Engineer: The target is a bacterial NADH-quinone oxidoreductase, with this sequence: MPAPETAMMINVDAPKAAETCLKLRESGFSVLTMLTAKCKDDGFEMVYMLDNWETRERVFVFAFLSAHDPKIRSLTPDWEAADWLEREVYDMFGITFEGHPNLKRIITPENFTGHPLRKDFTDTD

The starting antibody Fv, numbered sequentially along each chain, is: VH: EVQLVESGGGLVQPGGSLRLSCATSGYTKTHHNIHWMRQAPGKGLEWVAGIGYPNGKPSHNQRFMDRFTISVDKSTSTAYMQMNSLRAEDTAVYYCARSSFVIVDGTLVLYWVWGQGTLVTVSS VL: DIQMTQSPSSLSASVGDRVTITCRASQDLDFDLNWYQQKPGKAPKLLIYYSDTLQSGVPSRFSGSGSGTDYTLTISSLQPEDFATYYCQQEDIPTSTFGQGTKVEIK

Modelled complex:
Amino acid sequence: MPAPETAMMINVDAPKAAETCLKLRESGFSVLTMLTAKCKDDGFEMVYMLDNWETRERVFVFAFLSAHDPKIRSLTPDWEAADWLEREVYDMFGITFEGHPNLKRIITPENFTGHPLRKDFTDTD
Amino acid sequence: EVQLVESGGGLVQPGGSLRLSCATSGYTKTHHNIHWMRQAPGKGLEWVAGIGYPNGKPSHNQRFMDRFTISVDKSTSTAYMQMNSLRAEDTAVYYCARSSFVIVDGTLVLYWVWGQGTLVTVSS
Amino acid sequence: DIQMTQSPSSLSASVGDRVTITCRASQDLDFDLNWYQQKPGKAPKLLIYYSDTLQSGVPSRFSGSGSGTDYTLTISSLQPEDFATYYCQQEDIPTSTFGQGTKVEIK
Repeated sequence: MPAPETAMMINVDAPKAAETCLKLRESGFSVLTMLTAKCKDDGFEMVYMLDNWETRERVFVFAFLSAHDPKIRSLTPDWEAADWLEREVYDMFGITFEGHPNLKRIITPENFTGHPLRKDFTDTD
Repeated sequence: EVQLVESGGGLVQPGGSLRLSCATSGYTKTHHNIHWMRQAPGKGLEWVAGIGYPNGKPSHNQRFMDRFTISVDKSTSTAYMQMNSLRAEDTAVYYCARSSFVIVDGTLVLYWVWGQGTLVTVSS
Repeated sequence: DIQMTQSPSSLSASVGDRVTITCRASQDLDFDLNWYQQKPGKAPKLLIYYSDTLQSGVPSRFSGSGSGTDYTLTISSLQPEDFATYYCQQEDIPTSTFGQGTKVEIK
């Protein structure tokens, strides 16, 4: 992938995050390069990184999730590239993706307790 | 600044055909959507067809069956609508419109440009 | 295919009145709903997009709200230039649909 010439950042409310990403895809940001989360003191920050390879532009979409019952609309039904990425975030952080057709763990075992990248995680074997 | 100019409207007999054109002035490199809308005299707005530029697939309002077809010529930045088997109820002002999402100061902004419209009259 | 129903079809109001127009869709629009103003002989003018975001240059007396299938345009204090027909529009590539319109007339 060529290096982007510009990078832009937008913050959106969590309920609008998925549709915002789809509108950006419509506008030419058709490569979903990253979908991840960062643990914050009071919740999680969703991070979507979208690239337009024709114009060499990059956009970051940020959405905050509260720590209590973190959930957000899945991109997967409309954007297959999100499938594995959302499952990884679910596995690592316990963020649920509403509407994901097959949201299950991919790195940790199915019977694993907790989510390894949460700040409150304790490995108890 | 982007401007859209429709042409190709006029008087046609029932069963006839017309090809509408939508010329774009002003430079654009970004992805956008091009639409045809119509408004019959005294009636509301109606979406007819749309197409993503540069590489989108066309979409057509099923109400018109296959009588109207949108297309785009990338080399001239001109959109077209082929209108076949015209009927009296197709009499309307036909608008070309362009929509795109852009980012301005960390905000996603919807940008619409409408043409002035071209009148199509279907009458014997 | 999405069907859009506006209410009311027309209304009479005085300058200074609060005006509310609703749009109901046959399925969830996920905020993909725009509001337009149209005056006779003119192309439509976008007022609100993405359910609640005010277009640049549109007066702050216009606001939008809603989610799912139910969306609302509000004019907080009607001005003389606001007498027009208002349309809601669903925009979701590859399709789009307009409501039937709401005519706002002077009382």

Analyst: All structures and binding effects here are computed predictions, not experimental measurements.

Engineer: The first trial is light-chain Phe31Glu in CDR-L1, where the phenylalanine rests against target Pro15 and Lys16. Say whether it raises predicted binding.

Analyst: It doesn't; it lowers it, so the starting design remains the current lead. The variant has no reliably placed complex. Glutamate might seem a good partner for a lysine, but it probably cannot replace a flat ring lying against the proline and the lysine's hydrocarbon stem.

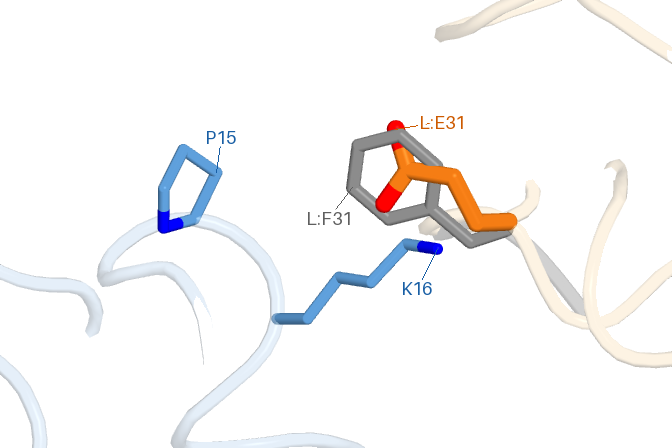
Light-chain Phe31Glu is overlaid on the earlier pose, with the old side chain gray, the new one orange, and target Pro15 and Lys16 blue. Throughout, dashed lines are the polar contacts of just the one model drawn; the text counts only contacts that most of the models share.

Engineer: Light-chain Asp52 in CDR-L2 forms a salt bridge with target Lys16. Does Asp52Glu do anything to modelled binding at all?

Analyst: Yes, it weakens it, and the aspartate stays. The new contacts are uncertain. Since the charge is unchanged, the likely problem is geometry: a longer, more flexible side chain may hold its carboxylate less well against the lysine.

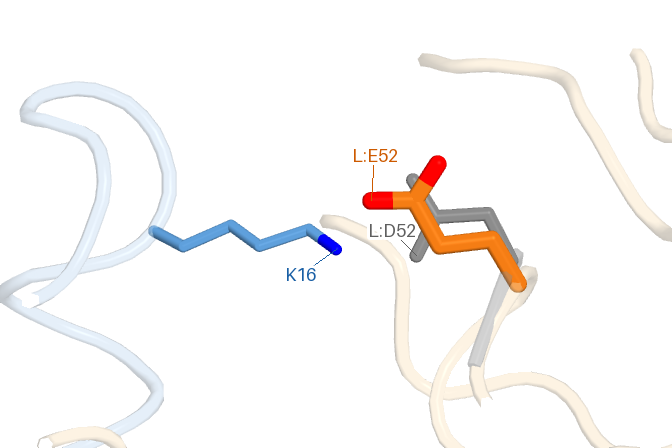
Light-chain Asp52Glu is overlaid on the earlier pose beside target Lys16.

Engineer: Next come light-chain Tyr50Arg and Thr53Ser, both in CDR-L2. The tyrosine lies against target Lys16 and Glu19 and hydrogen-bonds to Lys16 and Thr20, while the threonine only grazes Lys16. Can this variant out-bind the current lead in the predictions?

Analyst: No, it falls short and is dropped. No dependable pose emerges. Arginine removes a well-connected ring and brings positive charge near target Lys16, a plausible cause, though its effect cannot be separated from the serine's.

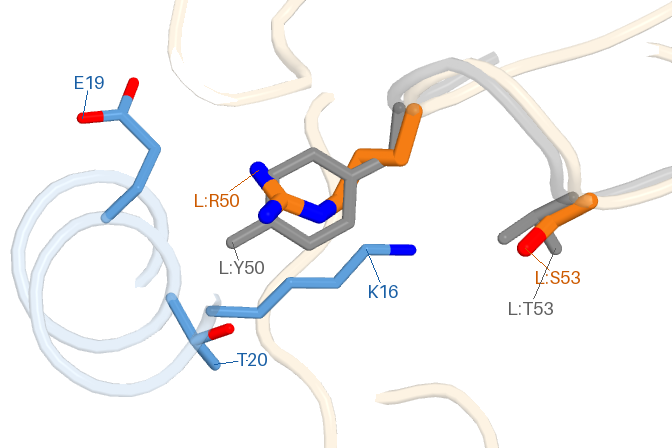
Light-chain Tyr50Arg and Thr53Ser are overlaid on the earlier pose near target Lys16, Glu19 and Thr20.

Engineer: Take light-chain Thr53Glu alone, at that glancing contact with target Lys16. The claim is that it makes a better predicted binder than the current lead. Agree or disagree?

Analyst: Disagree; it comes out about equal, and the threonine stays. The glutamate does form a salt bridge with target Lys16. Perhaps the cost of pulling the charges away from water cancels the benefit of pairing them.

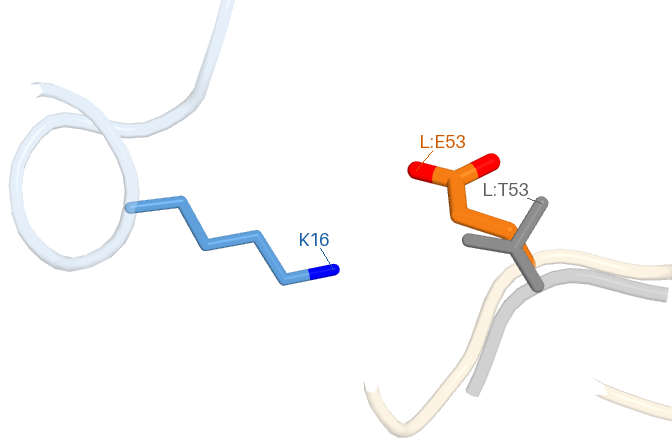
Light-chain Thr53Glu is shown with target Lys16.

Engineer: Light-chain Tyr50Trp with Asp52Asn changes both the ring contacting target Lys16, Glu19 and Thr20 and the acid paired with Lys16. Is it true, as my colleague thinks, that predicted binding is poorer than for the current lead?

Analyst: Yes, the prediction agrees with your colleague, and neither mutation is kept. The placement is too doubtful to assign contacts. Asparagine gives up the charge needed for a salt bridge, and tryptophan may be too bulky here; either could account for the loss.

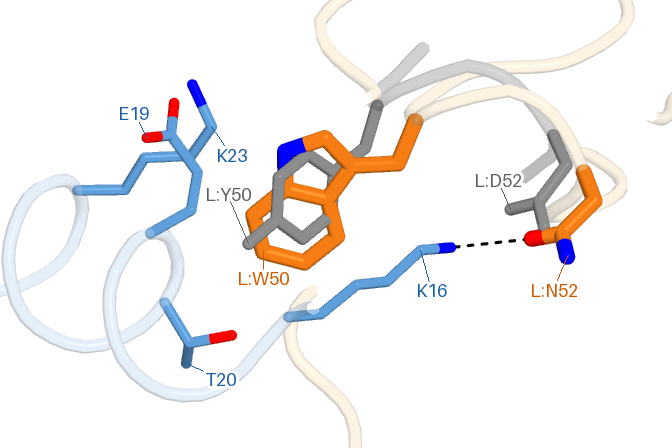
Light-chain Tyr50Trp and Asp52Asn are shown with target Lys16, Glu19, Thr20 and Lys23.

Engineer: How would binding shift if that same ring and acid beside target Lys16 took on light-chain Tyr50Lys and Asp52Trp?

Analyst: It would likely weaken, according to the prediction, so the current lead stands. There is again no trustworthy pose. Together the mutations remove a negative charge and add a positive one near the target's lysine, which may repel it, and the tryptophan could add crowding.

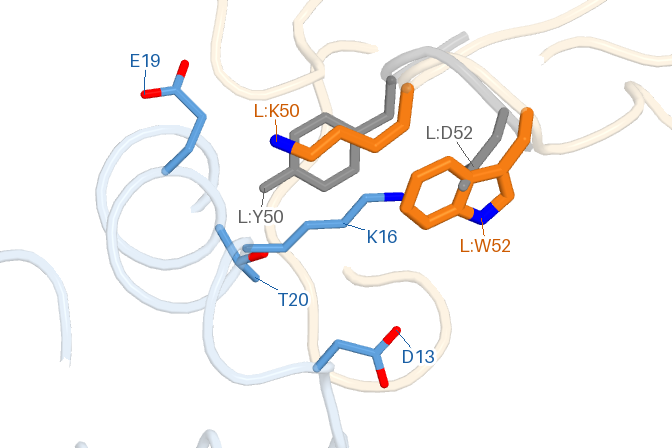
Light-chain Tyr50Lys and Asp52Trp are overlaid on the earlier pose near target Asp13, Lys16, Glu19 and Thr20.

Engineer: In CDR-H3, heavy-chain Ile103 nestles against target Met8, Leu24 and Val59, and heavy-chain Leu108 also meets target Leu24. Say whether Ile103Thr with Leu108Ile raises computed binding.

Analyst: It doesn't; it lowers it, and both are discarded. With no firm pose, I can only infer that threonine's hydroxyl suits this hydrophobic patch poorly, or that isoleucine's branching near the backbone spoils the fit the leucine has.

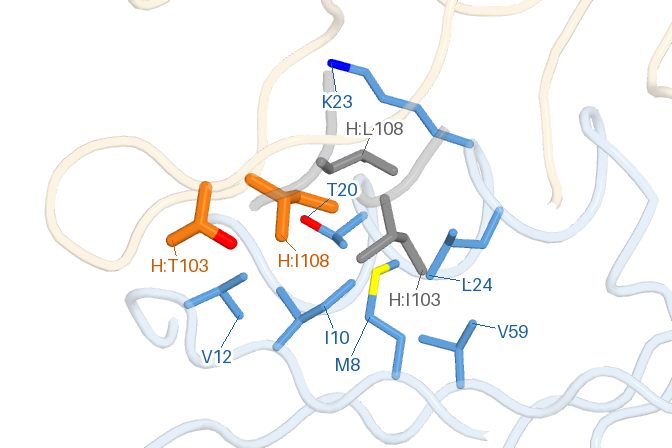
Heavy-chain Ile103Thr and Leu108Ile are shown with target residues including Met8, Ile10, Leu24 and Val59.

Engineer: Heavy-chain Leu108Met changes that contact with target Leu24, and comes with light-chain Glu91Lys in CDR-L3, where the glutamate just brushes target Lys23. Does the pair do anything to binding at all?

Analyst: Yes, it is predicted to weaken it, so the current lead is unchanged. Where the new side chains sit is unresolved. Reversing a charge near target Lys23 could cause repulsion, and flexible methionine may fit less snugly than leucine, but the trial does not distinguish these.

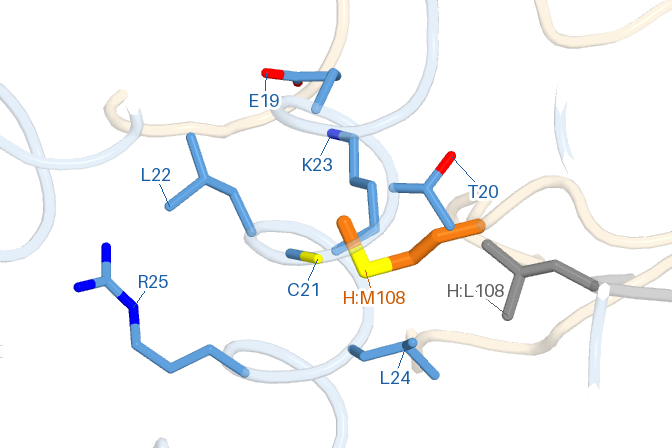
Heavy-chain Leu108Met is overlaid on the earlier pose beside the target stretch from Glu19 to Arg25.

Engineer: Now consider heavy-chain Gly106Asn in CDR-H3 with light-chain Asp30Trp in CDR-L1. The glycine scarcely reaches target Met9, Ile10 and Asn11. The aspartate forms a salt bridge with target Arg73 but sits near the like charge of target Glu19. Can this variant out-bind the current lead in the predictions?

Analyst: Yes, it can, and it becomes the current lead. The asparagine settles against target Met9, and the tryptophan against target Glu19 and Arg73. Added contact and less repulsion probably outweigh the lost salt bridge, although neither mutation can take the credit alone.

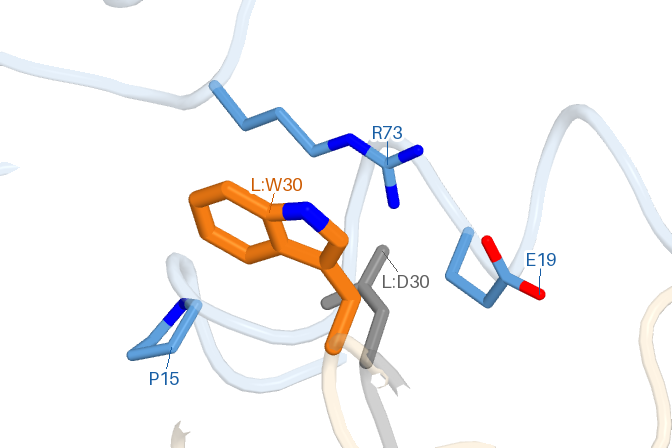
Light-chain Asp30Trp is shown with target Pro15, Glu19 and Arg73.

Engineer: Heavy-chain Ile103 now touches target Met8, Ile10, Leu24 and Val59, and heavy-chain Asn106 touches target Met9. The claim is that Ile103Trp with Asn106Val improves predicted binding over the current lead. Agree or disagree?

Analyst: Disagree; it is predicted to bind far worse and is set aside. No convincing complex is found. Tryptophan may be much too large for the space the isoleucine fills, and valine may strain the loop at a site that accepts glycine and asparagine, both comfortable in tight turns.

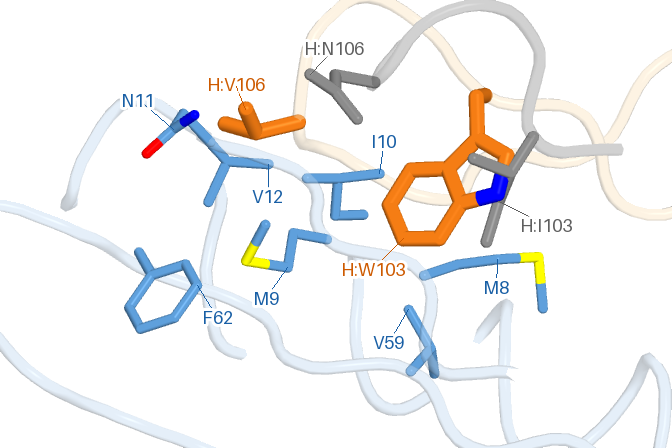
Heavy-chain Ile103Trp and Asn106Val are overlaid on the earlier pose near target residues including Met8, Met9, Ile10 and Val59.

Engineer: Heavy-chain Asn106Arg and light-chain Phe31Val alter the contact with target Met9 and the ring on target Pro15 and Lys16. My colleague expects poorer binding than the current lead. Is that so?

Analyst: Yes, computed binding is poorer, and neither carries forward. The new contacts cannot be read with confidence. Valine, like glutamate earlier, takes away the ring, which hints that its flat shape matters. The long, charged arginine could also be responsible.

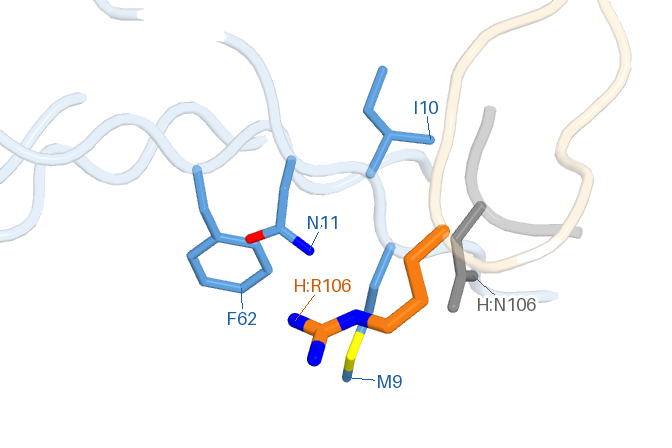
Heavy-chain Asn106Arg is shown with target Met9, Ile10, Asn11 and Phe62.

Engineer: How would binding shift with heavy-chain Ile103Val alone, where the isoleucine meets target Met8, Ile10, Leu24 and Val59?

Analyst: It would probably strengthen, by the prediction, and this variant becomes the current lead. Valine keeps target Met8, Ile10 and Val59 but loses Leu24, so the contacts alone do not explain the gain. A smaller nonpolar side chain may let the loop seat more easily. That would fit the losses in the variants carrying polar threonine or bulky tryptophan.

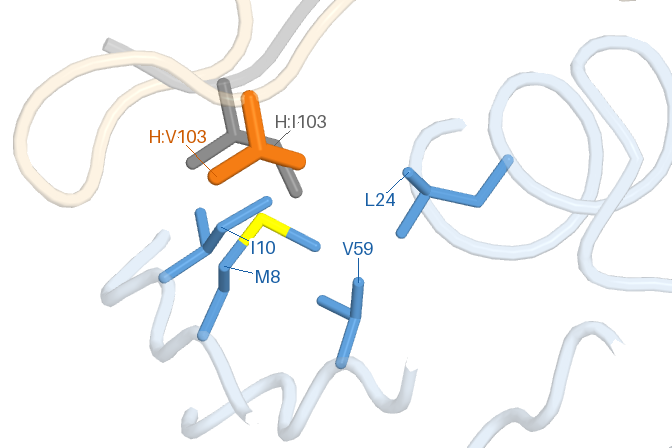
Heavy-chain Ile103Val is shown with target Met8, Ile10, Leu24 and Val59.

Engineer: Light-chain Tyr50Phe is paired with light-chain Ile93Arg in CDR-L3. The tyrosine contacts target Lys16 and Glu19, with hydrogen bonds to Lys16 and Thr20, and the isoleucine leans on target Glu26. Can this variant out-bind the current lead?

Analyst: Yes, it is predicted to, and both mutations join the current lead. Phenylalanine loses the hydroxyl's hydrogen bonds but keeps its backbone bond to target Lys16 and lies against Lys16, Glu19 and Lys23. The arginine forms salt bridges with target Glu19 and Glu26 and touches Leu22, though it nears the positive Lys23.

Elsewhere, heavy-chain Asn33 gains a hydrogen bond to target Glu26, while light-chain Trp30 and Asp32 lose their packing against target Glu19 and Lys23, respectively. The new charge pairing plausibly helps and the hydroxyl seems dispensable, but neither mutation is tested alone.

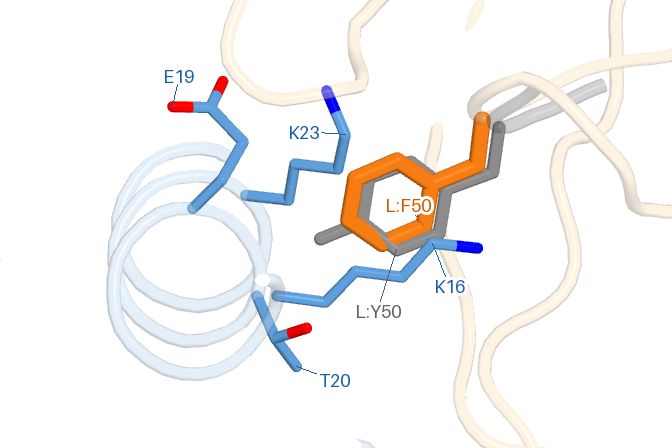
Light-chain Tyr50Phe is shown with target Lys16, Glu19, Thr20 and Lys23.

Engineer: Heavy-chain Phe101 in CDR-H3 rests on target Lys23 and makes a backbone hydrogen bond to target Ser27. Light-chain Phe31 still covers target Pro15 and Lys16. Do Phe101Trp and Phe31His together do anything to binding at all?

Analyst: Yes, they strengthen modelled binding, and both are kept. The tryptophan stays on target Lys23, without the bond to Ser27. The histidine preserves the contacts with target Pro15 and Lys16, and light-chain Trp30 now reaches that proline too. A broader ring may cover the stem of target Lys23 better, while histidine offers the flat face that glutamate and valine lack. Each mutation's share is unknown.

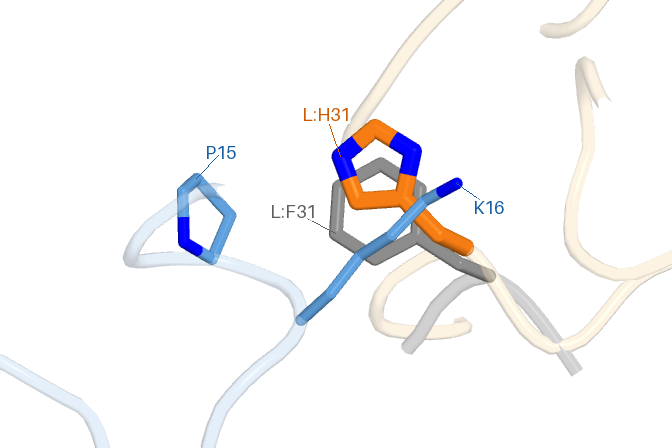
Light-chain Phe31His is shown with target Pro15 and Lys16.

Engineer: Which design comes out best overall?

Analyst: The one carrying heavy-chain Phe101Trp, Ile103Val and Gly106Asn with light-chain Asp30Trp, Phe31His, Tyr50Phe and Ile93Arg. It is predicted to bind far better than the start, and its interface is modelled with confidence. Its sequence is: VH: EVQLVESGGGLVQPGGSLRLSCATSGYTKTHHNIHWMRQAPGKGLEWVAGIGYPNGKPSHNQRFMDRFTISVDKSTSTAYMQMNSLRAEDTAVYYCARSSWVVVDNTLVLYWVWGQGTLVTVSS VL: DIQMTQSPSSLSASVGDRVTITCRASQDLWHDLNWYQQKPGKAPKLLIYFSDTLQSGVPSRFSGSGSGTDYTLTISSLQPEDFATYYCQQEDRPTSTFGQGTKVEIK

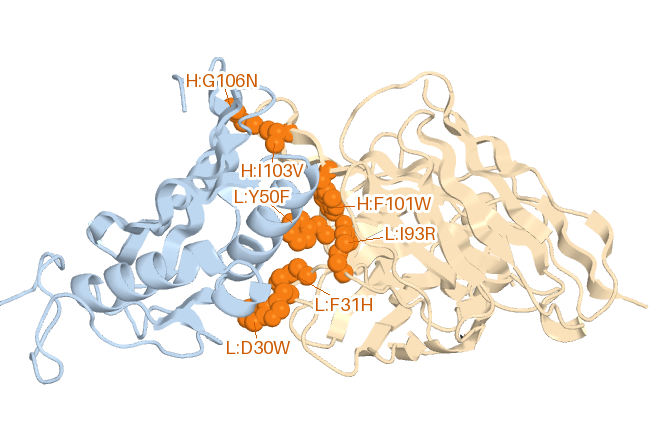
The whole final complex is shown with the target pale blue, the binder pale orange, and side chains that differ from the start as orange spheres.

Engineer: What does this target want from a binder?

Analyst: The predictions favor rings along its helix: light-chain His31 on target Pro15 and Lys16, light-chain Phe50 across target Lys16, Glu19 and Lys23, and heavy-chain Trp101 on target Lys23. Light-chain Trp30 spans target Pro15 and Arg73. Complementary charges accompany them, with light-chain Asp52, Asp32 and Arg93 pairing with target Lys16, Lys23 and Glu26, respectively.

On the hydrophobic side, they favor modestly sized side chains. In the final complex, heavy-chain Val103 meets target Met8 and Ile10, heavy-chain Leu108 meets target Thr20, Lys23 and Leu24, and polar heavy-chain Asn106 hydrogen-bonds to the backbone of target Met9. Heavy-chain His31, never varied, rests on target Ser27 and Gly28.

Single mutations argue against an acid at light-chain position 31 or a longer acid at 52, and an extra salt bridge from 53 brings no predicted gain. Less certainly, because they come from paired mutations, the predictions disfavor positive charge at light-chain 50 or 91, tryptophan at light-chain 50, losing the charge of light-chain Asp52, and a polar or bulky side chain at heavy-chain 103.